# Mutational analysis of an antibody Fv against a carboxymuconolactone decarboxylase-like protein

A binder to this site must accommodate charged and polar groups that lie close to aromatic and methionine side chains, on a surface that is part loop and part helix. The target is a bacterial carboxymuconolactone decarboxylase-like domain-containing protein, and the binder is an antibody Fv.

Target sequence: MEQRMDLAGEIPAAYKAMMGLEAFVQSTGVEKSLLELIKIRASQINGCAFCIDMHTKDARKAGESEQRIYMLNAWREAPFYSDEERAVLALTESVTLVTQGHVPDDVYSEAERHFDTKRLGEIIMAIVTINAWNRIAITTRMMPQ

Starting design: VH: QVQLQESGPGLVKPSETLSLTCTVSGFIIRRNVWHWVRQAPGKGLEWLGVIRSSGSTDYNTPFTSRLTISVDTSKNQFSLKLSSVTAADTAVYYCARFLFLFADHWGQGTLVTVSS VL: EIVLTQSPDFQSVTPKEKVTITCRASQSVGLILHWYQQKPDQSPKLLIKHASNLASGIPSRFSGSGSGTDFTLTINSLEAEDAATYYCQQFEGTSYTFGQGTKLEIK

Modelled complex:
């Protein structure tokens, strides 16, 4: 399997816009471990091998346990995640799978219990940003390293 | 196996055109973005220009009037022509594949000397 | 047009030392800043991509940090094989730019 194109090299202005969103997400106060869980979970749902490879490696470098990564696709059934993390994972799934029921009120309300409006907006943007990356990587057939 | 290999004359007379070809194996040339970079003896790396799948190019500002980069998809090659050369154009010339705006594959480089 | 200024231009170093090289951009480049290693008579080799991500096969003693205008390459325990010239590289607008280089030599 071979890449379809290098989008960054073909249209650098678009890639720079994506990197601007990424830089914003990295500049927030959202815990880095939480950002990696968001990125891994969205990437699993969308089936993005490039993004799964990158973000599981990044999470491991930052100290994330292998068991938490292995169990992430079944997080509802595993006791390894805090109530904050579970709220964010539910939101990540709803926003990623938006055509399958939008974002239910109970999912959004649970997130509001854990995060103020500013932080919740930052989390929403992290989810949107990784979903955009997933679509780029899948469409252009970016290869895991 | 990926390989980039520069070829062309190692000696070019002043005021003439420097012409180099990069032969690519292991990549499909029209699915990638290709660059030329040079390095004068004892000096740093200097980006020359890029050619994209569409044939569109961008050149480093000092070279815009003298530089042409082209691609030959049938031979899986891309080329550099630099007109009106002087001794200041003596350098090792590298072809490179950039991915995500960085160069992850480089040719071995070829020294071109501009001398009478 | 963005200028990348590296510091220092040259450094004589002892094995096992921690070495820090900086790259300063004249305008923000976000995270689009990469590092290369070039040994004498060799092609450059990618070390760090997008400020902090190690390229495949690069030893963990290398690390990168920074965003915007100020970037750092760190070698935490220098080995003799790390004697080389190091370049930062950015992209902005339509232009790619390299820093002037930092040469590391073993004492």
């Amino acid at each position: 399997m071979e890449q379809r194109m290098d989008l960054a090299g073909e249209i650098p202005a678009a890639y720079k816009a994506m990197m601007g969103l990424e830089a914003f997400v990295q500049s927030t106060g959202v815990e880095k471990s939480l950002l990696e869980l968001i990125k891994i979970r969205a990437s699993q749902i969308n089936g993005c091998a490039f993004c799964i490879d990158m973000h599981t490696k990044d999470a491991r470098k930052a100290g994330e346990s292998e068991q938490r990564i292995y169990m992430l696709n079944a997080w509802r059934e595993a006791p390894f995640y805090s109530d904050e993390e579970r709220a964010v994972l539910a939101l990540t799934e709803s926003v990623t799978l938006v055509t399958q029921g939008h974002v239910p009120d109970d999912v959004y309300s649970e997130a509001e219990r854990h995060f103020d409006t500013k932080r919740l907006g930052e989390i929403i943007m992290a989810i949107v940003t990784i979903n955009a990356w997933n679509r780029i990587a899948i469409t252009t057939r970016m290869m895991p390293q | 196996q990926v390989q980039l290999q520069e070829s062309g004359p190692g000696l070019v007379k002043p005021s003439e055109t420097l012409s180099l070809t990069c032969t690519v194996s292991g990549f499909i040339i029209r699915r990638n973005v290709w660059h030329w970079v040079r390095q004068a003896p004892g000096k740093g790396l200097e980006w020359l220009g890029v050619i994209r799948s569409s044939g569109s190019t961008d050149y480093n500002t000092p070279f815009t009037s003298r530089l042409t980069i082209s691609v030959d998809t049938s031979k899986n090659q891309f080329s550099l022509k630099l007109s009106s050369v002087t001794a200041a154009d003596t350098a090792v010339y590298y072809c490179a594949r950039f991915l995500f705006l960085f160069a992850d594959h480089w040719g071995q480089g070829t020294l071109v000397t501009v001398s009478s | 047009e963005i200028v990348l200024t590296q510091s220092p231009d040259f450094q004589s170093v002892t094995p096992k030392e921690k070495v820090t090289i900086t790259c300063r951009a004249s305008q923000s480049v976000g995270l689009i800043l990469h590092w290369y290693q070039q040994k004498p008579d060799q092609s450059p080799k990618l070390l760090i991509k997008h400020a902090s991500n190690l390229a495949s096969g690069i030893p963990s003693r290398f690390s990168g940090s920074g965003s915007g205008t100020d970037f750092t390459l760190t070698i935490n325990s220098l080995e003799a094989e790390d004697a080389a010239t190091y370049y930062c590289q950015q992209f902005e607008g339509t232009s790619y730019t390299f820093g002037q280089g930092t040469k590391l030599e073993i004492k």

All structures are predicted, and every binding outcome is computed from their interfaces rather than measured. Residues are numbered sequentially along each chain, not by an antibody scheme. The starting design is the first running best.

1. Heavy-chain F100L with light-chain N53K improves predicted binding. In CDR-H3, Leu100 keeps the backbone hydrogen bond to target Asp6 and the packing against Tyr15 and Met142, but gives up Phe50. In CDR-L2, Asn53 has no steady partner, whereas Lys53 forms a salt bridge with target Asp58. Light-chain Ile32 loses its packing against target Met19. The new charge pair may outweigh these losses, although neither mutation is tested alone. Both are carried forward.

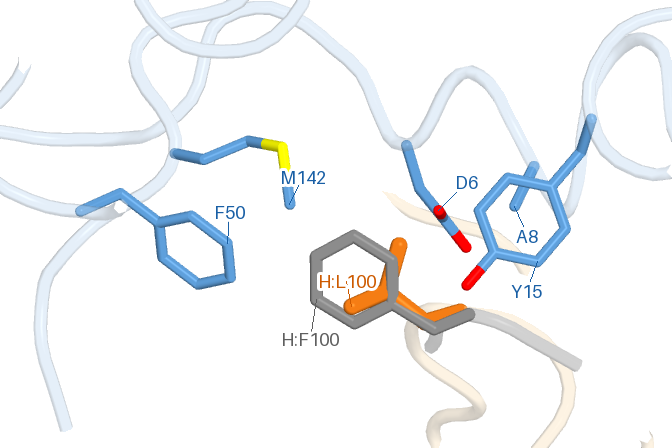
Heavy-chain F100L is shown with the old side chain in gray, the new one in orange, and target Asp6, Tyr15, Phe50 and Met142 in blue. Each close-up shows one of several predicted models, with close polar atoms joined by dashes; only those that persist from model to model count as bonds in the text.

2. Heavy-chain V33R and F98H are predicted to diminish binding greatly. In the running best, Val33 of CDR-H1 rests against target Gly9 and Glu10, while Phe98 of CDR-H3 only grazes Asp6. The mutant cannot be placed reliably on the target, so its contacts are unknown. Arginine may be too long for the space that valine fills. Neither mutation is kept.

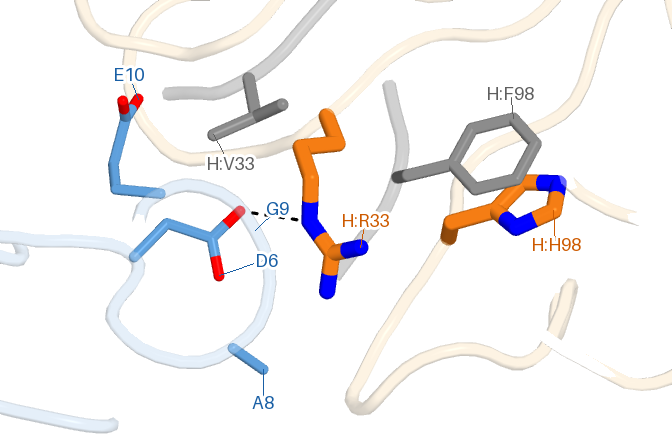
Heavy-chain V33R and F98H are shown with target Asp6, Ala8, Gly9 and Glu10.

3. Heavy-chain L99F with light-chain L31I is expected to enhance affinity. Leu99 in CDR-H3 contacts only target Asp6, while the larger phenyl ring also reaches Gln3, Phe50 and Met142. Ile31 in CDR-L1 lies against target Met19, as leucine does, and light-chain Phe91 loses a contact with target Lys16. Broader packing by the ring is a possible explanation, but the isoleucine may also contribute. Both mutations join the running best.

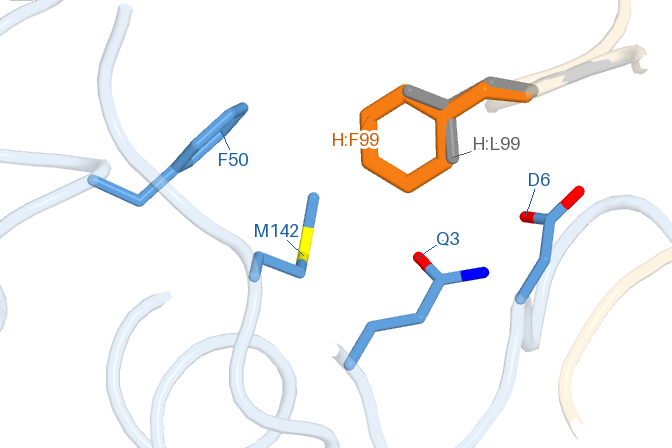
Heavy-chain L99F is shown with target Gln3, Asp6, Phe50 and Met142.

4. With heavy-chain N32Y and L100I, the design is predicted to bind much worse. Asn32 in CDR-H1 hydrogen-bonds to target Glu2 and Gln3; tyrosine packs against both but bonds only to Glu2. Ile100 retains the contacts of leucine, and light-chain Ile32 gains one with target Tyr15. The cost may come from the missing hydrogen bond or from fitting a β-branched residue into CDR-H3. The pair is discarded.

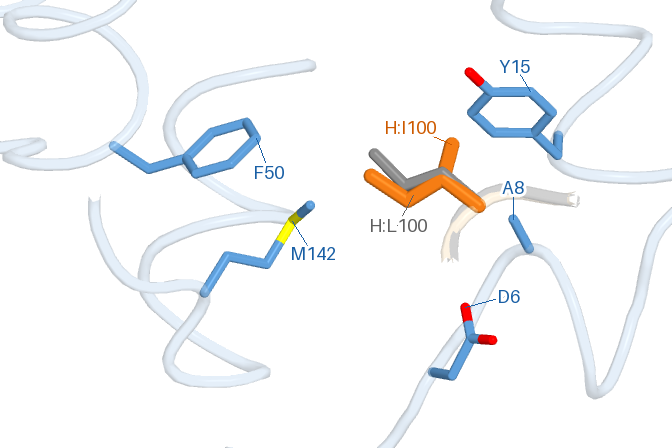
Heavy-chain L100I is shown with target Asp6, Tyr15 and Met142.

5. Heavy-chain L100H and light-chain G93W sharply reduce predicted binding. His100 keeps the contacts of leucine and adds target Ala8, while position 93 in CDR-L3 has no stable contact before or after. The contacts therefore do not explain the loss. A polar imidazole may be poorly suited to this largely nonpolar patch, or CDR-L3 may need the flexibility of glycine. The running best stands.

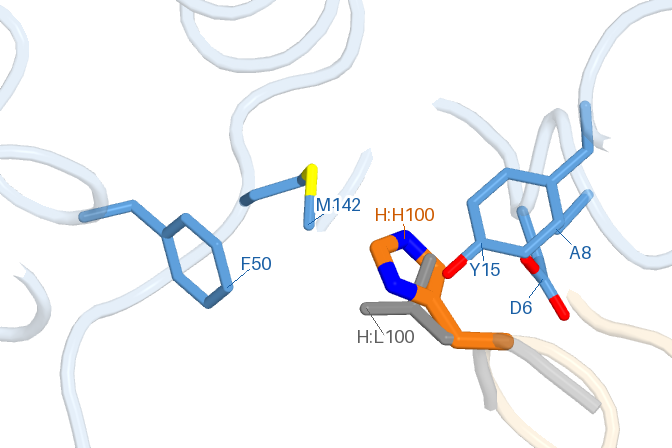
Heavy-chain L100H is shown with target Asp6, Ala8, Tyr15 and Met142.

6. Heavy-chain I28H with F99N is expected to hurt binding. His28 in CDR-H1 preserves the backbone hydrogen bond and packing with target Glu2, which heavy-chain Phe27 now also contacts. Asn99 trades all the packing of the phenyl ring for a hydrogen bond to target Gln3. Meanwhile, heavy-chain Arg31 and Asn32 lose their bonds to Gln3, and Asn32 its bond to Glu2. The new polar contact appears insufficient to offset these losses, and both mutations are dropped.

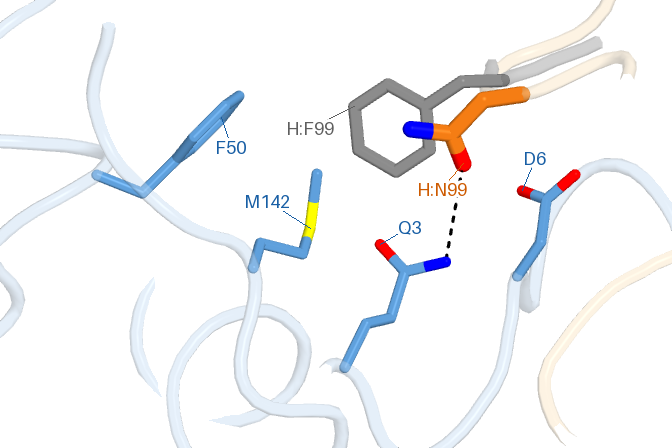
Heavy-chain F99N is shown with target Gln3, Asp6, Phe50 and Met142.

7. Heavy-chain V33N with light-chain I32W is expected to reduce affinity substantially. Asn33 still touches target Gly9 but no longer packs against Glu10. In CDR-L1, Trp32 lies against target Tyr15 and Met19, where isoleucine only brushes Lys16 and Met19. Together with step 2, this suggests that heavy-chain position 33 prefers a compact nonpolar residue, although the bulky tryptophan could also be responsible. Neither is retained.

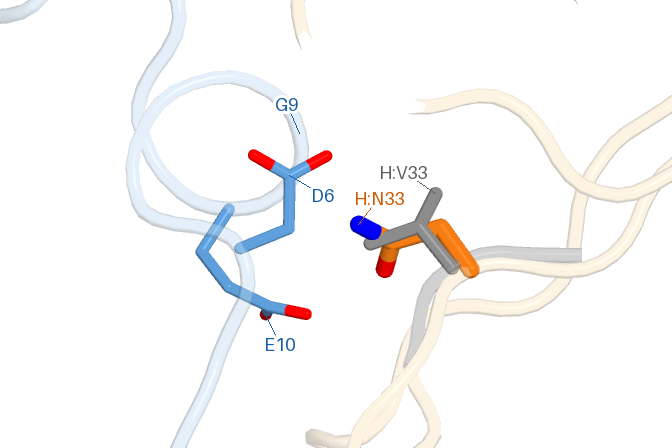
Heavy-chain V33N is shown with target Asp6, Gly9 and Glu10.

8. Heavy-chain S54R and light-chain F91Q are predicted to boost binding. In CDR-L3, Gln91 keeps the packing of phenylalanine against target Pro12 and adds backbone and side-chain hydrogen bonds to Lys16. Heavy-chain Leu101 also gains contact with Pro12. In CDR-H2, Ser54 skims target Glu10 and Arg54 has no steady partner. The contacts point to glutamine, whose amide suits a lysine neighbor, but a longer-range attraction between arginine and the acidic target residues remains possible. Both mutations are carried forward.

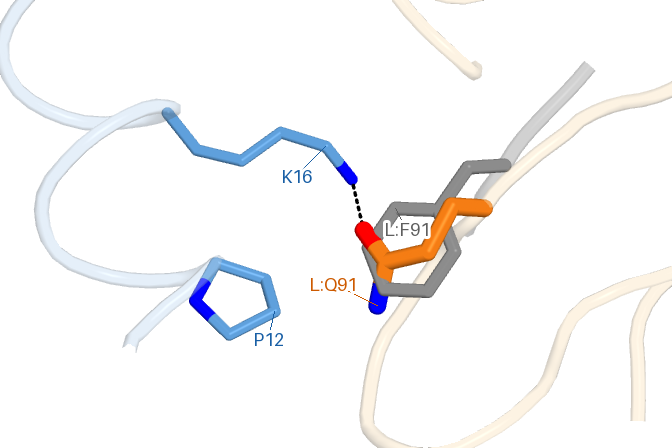
Light-chain F91Q is shown with target Pro12 and Lys16.

9. After heavy-chain F27N and S53F, predicted binding is greatly reduced. Ser53 in CDR-H2 holds target Glu10 through backbone and side-chain hydrogen bonds. Phe53 instead lies against target Gln3, Met5 and Asp6, and the binder shifts. Heavy-chain Val33 and Arg52 now contact Asp6, the latter through a salt bridge, but heavy-chain Ile28 and Arg31 lose their backbone bonds to target Glu2 and Gln3. Asn27 lacks even the marginal Glu2 contact of Phe27. Replacing a small hydrogen-bond donor with a ring plausibly drives the rearrangement. The pair is rejected.

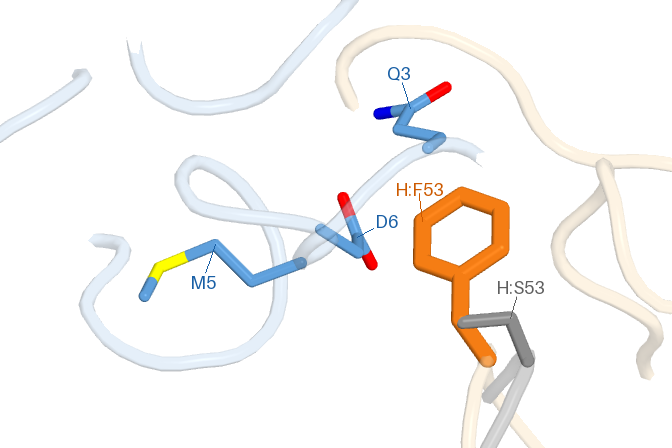
Heavy-chain S53F is shown with target Gln3, Met5 and Asp6, with the old binder superimposed on the new pose.

10. Heavy-chain R97L with light-chain Y96N is predicted to bind far worse. Arg97 in CDR-H3 only grazes target Gln3, as Tyr96 in CDR-L3 does Gly9 and Pro12, and neither replacement makes a stable contact. Light-chain Glu92 gains packing against target Lys16. However, heavy-chain Arg31 loses its bond to Gln3, and both heavy-chain Leu101 and light-chain Gln91 lose Pro12. These indirect losses suggest that one or both original residues support the binding loops. The running best is unchanged.

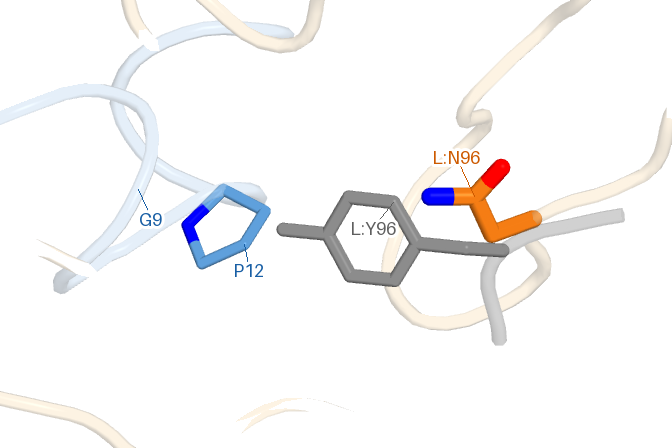
Light-chain Y96N is shown with target Gly9 and Pro12.

11. Heavy-chain F27H and light-chain Q91E are expected to reduce affinity. His27 gains a hydrogen bond to target Glu2, but neighboring Ile28 loses its backbone bond to that residue. Glu91 turns the side-chain hydrogen bond with target Lys16 into a salt bridge and keeps the other contacts. Because light-chain Glu92 already pairs with this lysine, another carboxylate may not repay the cost of shedding water. Neither mutation is kept.

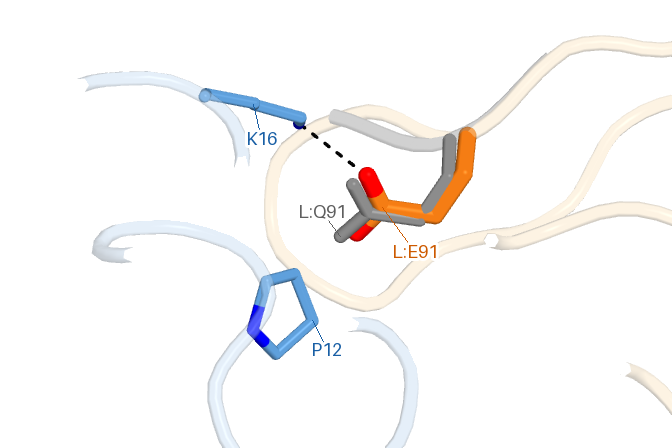
Light-chain Q91E is shown with target Pro12 and Lys16.

12. Heavy-chain I28V with S53N is predicted to diminish binding severely. Val28 loses both the packing and the backbone bond with target Glu2. Asn53 bonds to the backbone of target Asp6 instead of holding Glu10. Although both substitutions look conservative, each gives up an attachment to a target glutamate, which probably accounts for the decline. Both are discarded.

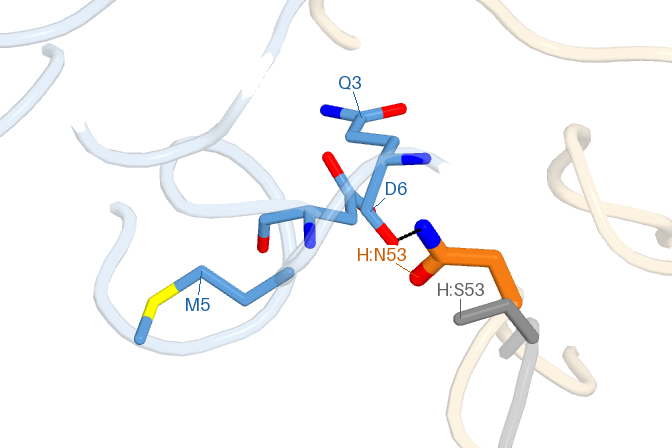
Heavy-chain S53N is shown with target Gln3, Met5 and Asp6, with the old binder overlaid on the new pose.

13. Heavy-chain F99L and light-chain E92D leave predicted binding essentially unchanged. Phe99 contacts target Gln3 and Asp6 in the running best, and leucine keeps only Asp6. In CDR-L3, the shorter Asp92 maintains the salt bridge to target Lys16. Unless the two effects cancel, the ring is dispensable here, which cautions against crediting it alone for step 3. The running best is retained.

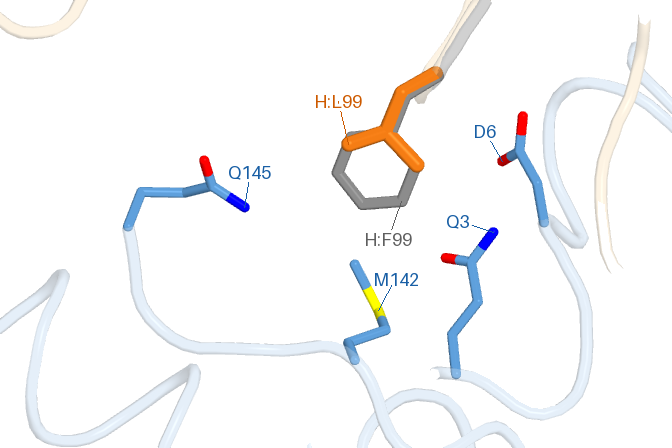
Heavy-chain F99L is shown with target Gln3, Asp6, Met142 and Gln145.

14. Light-chain I32Q and Q91V reduce predicted binding. Ile32 packs against target Lys16, whereas Gln32 only brushes Tyr15 and Met19. Val91 loses the contact with target Pro12 and the hydrogen bonds to Lys16. Heavy-chain Leu101 also loses Pro12, although Phe99 regains target Phe50. The result is consistent with a need to engage Pro12 and Lys16, and the pair is dropped.

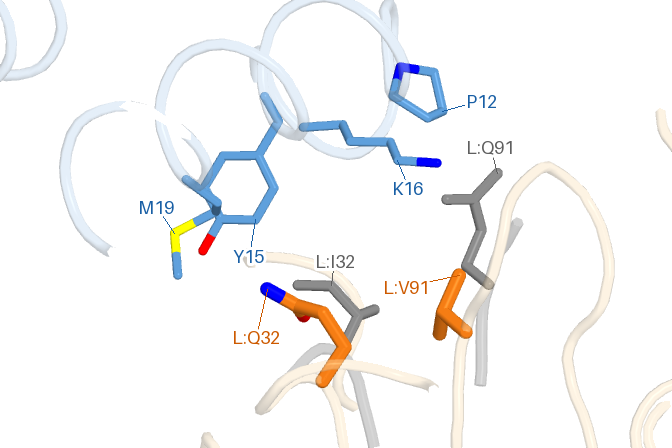
Light-chain I32Q and Q91V are shown with target Pro12, Tyr15, Lys16 and Met19.

15. With heavy-chain F99Y and light-chain I32L, the design is predicted to bind about as well as the running best. Tyr99 keeps target Asp6 but loses Gln3, while Leu32 keeps target Lys16 and adds Met19. These similar side chains may each be tolerated, or a small loss may balance a small gain. Neither is adopted.

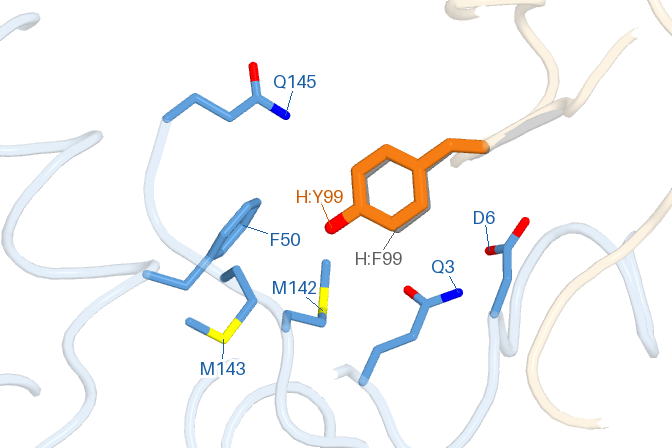
Heavy-chain F99Y is shown with target Gln3, Asp6, Phe50 and Met142.

The best design overall comes from step 8 and is predicted to bind far better than the start, with a confidently modelled interface. It carries heavy-chain S54R, L99F and F100L and light-chain L31I, N53K and F91Q.

Final design: VH: QVQLQESGPGLVKPSETLSLTCTVSGFIIRRNVWHWVRQAPGKGLEWLGVIRSRGSTDYNTPFTSRLTISVDTSKNQFSLKLSSVTAADTAVYYCARFFLLFADHWGQGTLVTVSS VL: EIVLTQSPDFQSVTPKEKVTITCRASQSVGIILHWYQQKPDQSPKLLIKHASKLASGIPSRFSGSGSGTDFTLTINSLEAEDAATYYCQQQEGTSYTFGQGTKLEIK

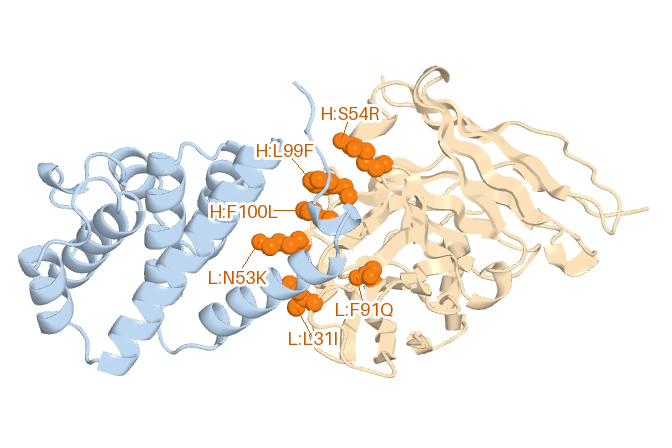
The final complex is shown with the target in pale blue, the binder in pale orange, and side chains that differ from the start as orange spheres.

Because the mutations come in pairs, preferences at single positions remain inferences. In the heavy chain, the predictions favor hydrogen bonds along the target's N-terminal segment: Ile28, Arg31 and Asn32 hold target Glu2 and Gln3, while Arg52 and the small Ser53 hold Gly9 and Glu10 beside a compact Val33. CDR-H3 is best kept hydrophobic, with phenylalanine, leucine or tyrosine at position 99 and leucines at 100 and 101 against target Tyr15.

In the light chain, the predictions favor aliphatic residues at 31 and 32 near target Met19 and Lys16, a lysine at 53 opposite target Asp58, and a neutral glutamine at 91 with an acidic residue at 92 around target Lys16. They disfavor larger residues at heavy-chain 32 and 53, strongly polar ones at heavy-chain 33 and 99, and isoleucine or histidine at heavy-chain 100. They also argue for preserving heavy-chain Arg97 and light-chain Tyr96, which hardly touch the target, and against accepting new contacts at the expense of established hydrogen bonds.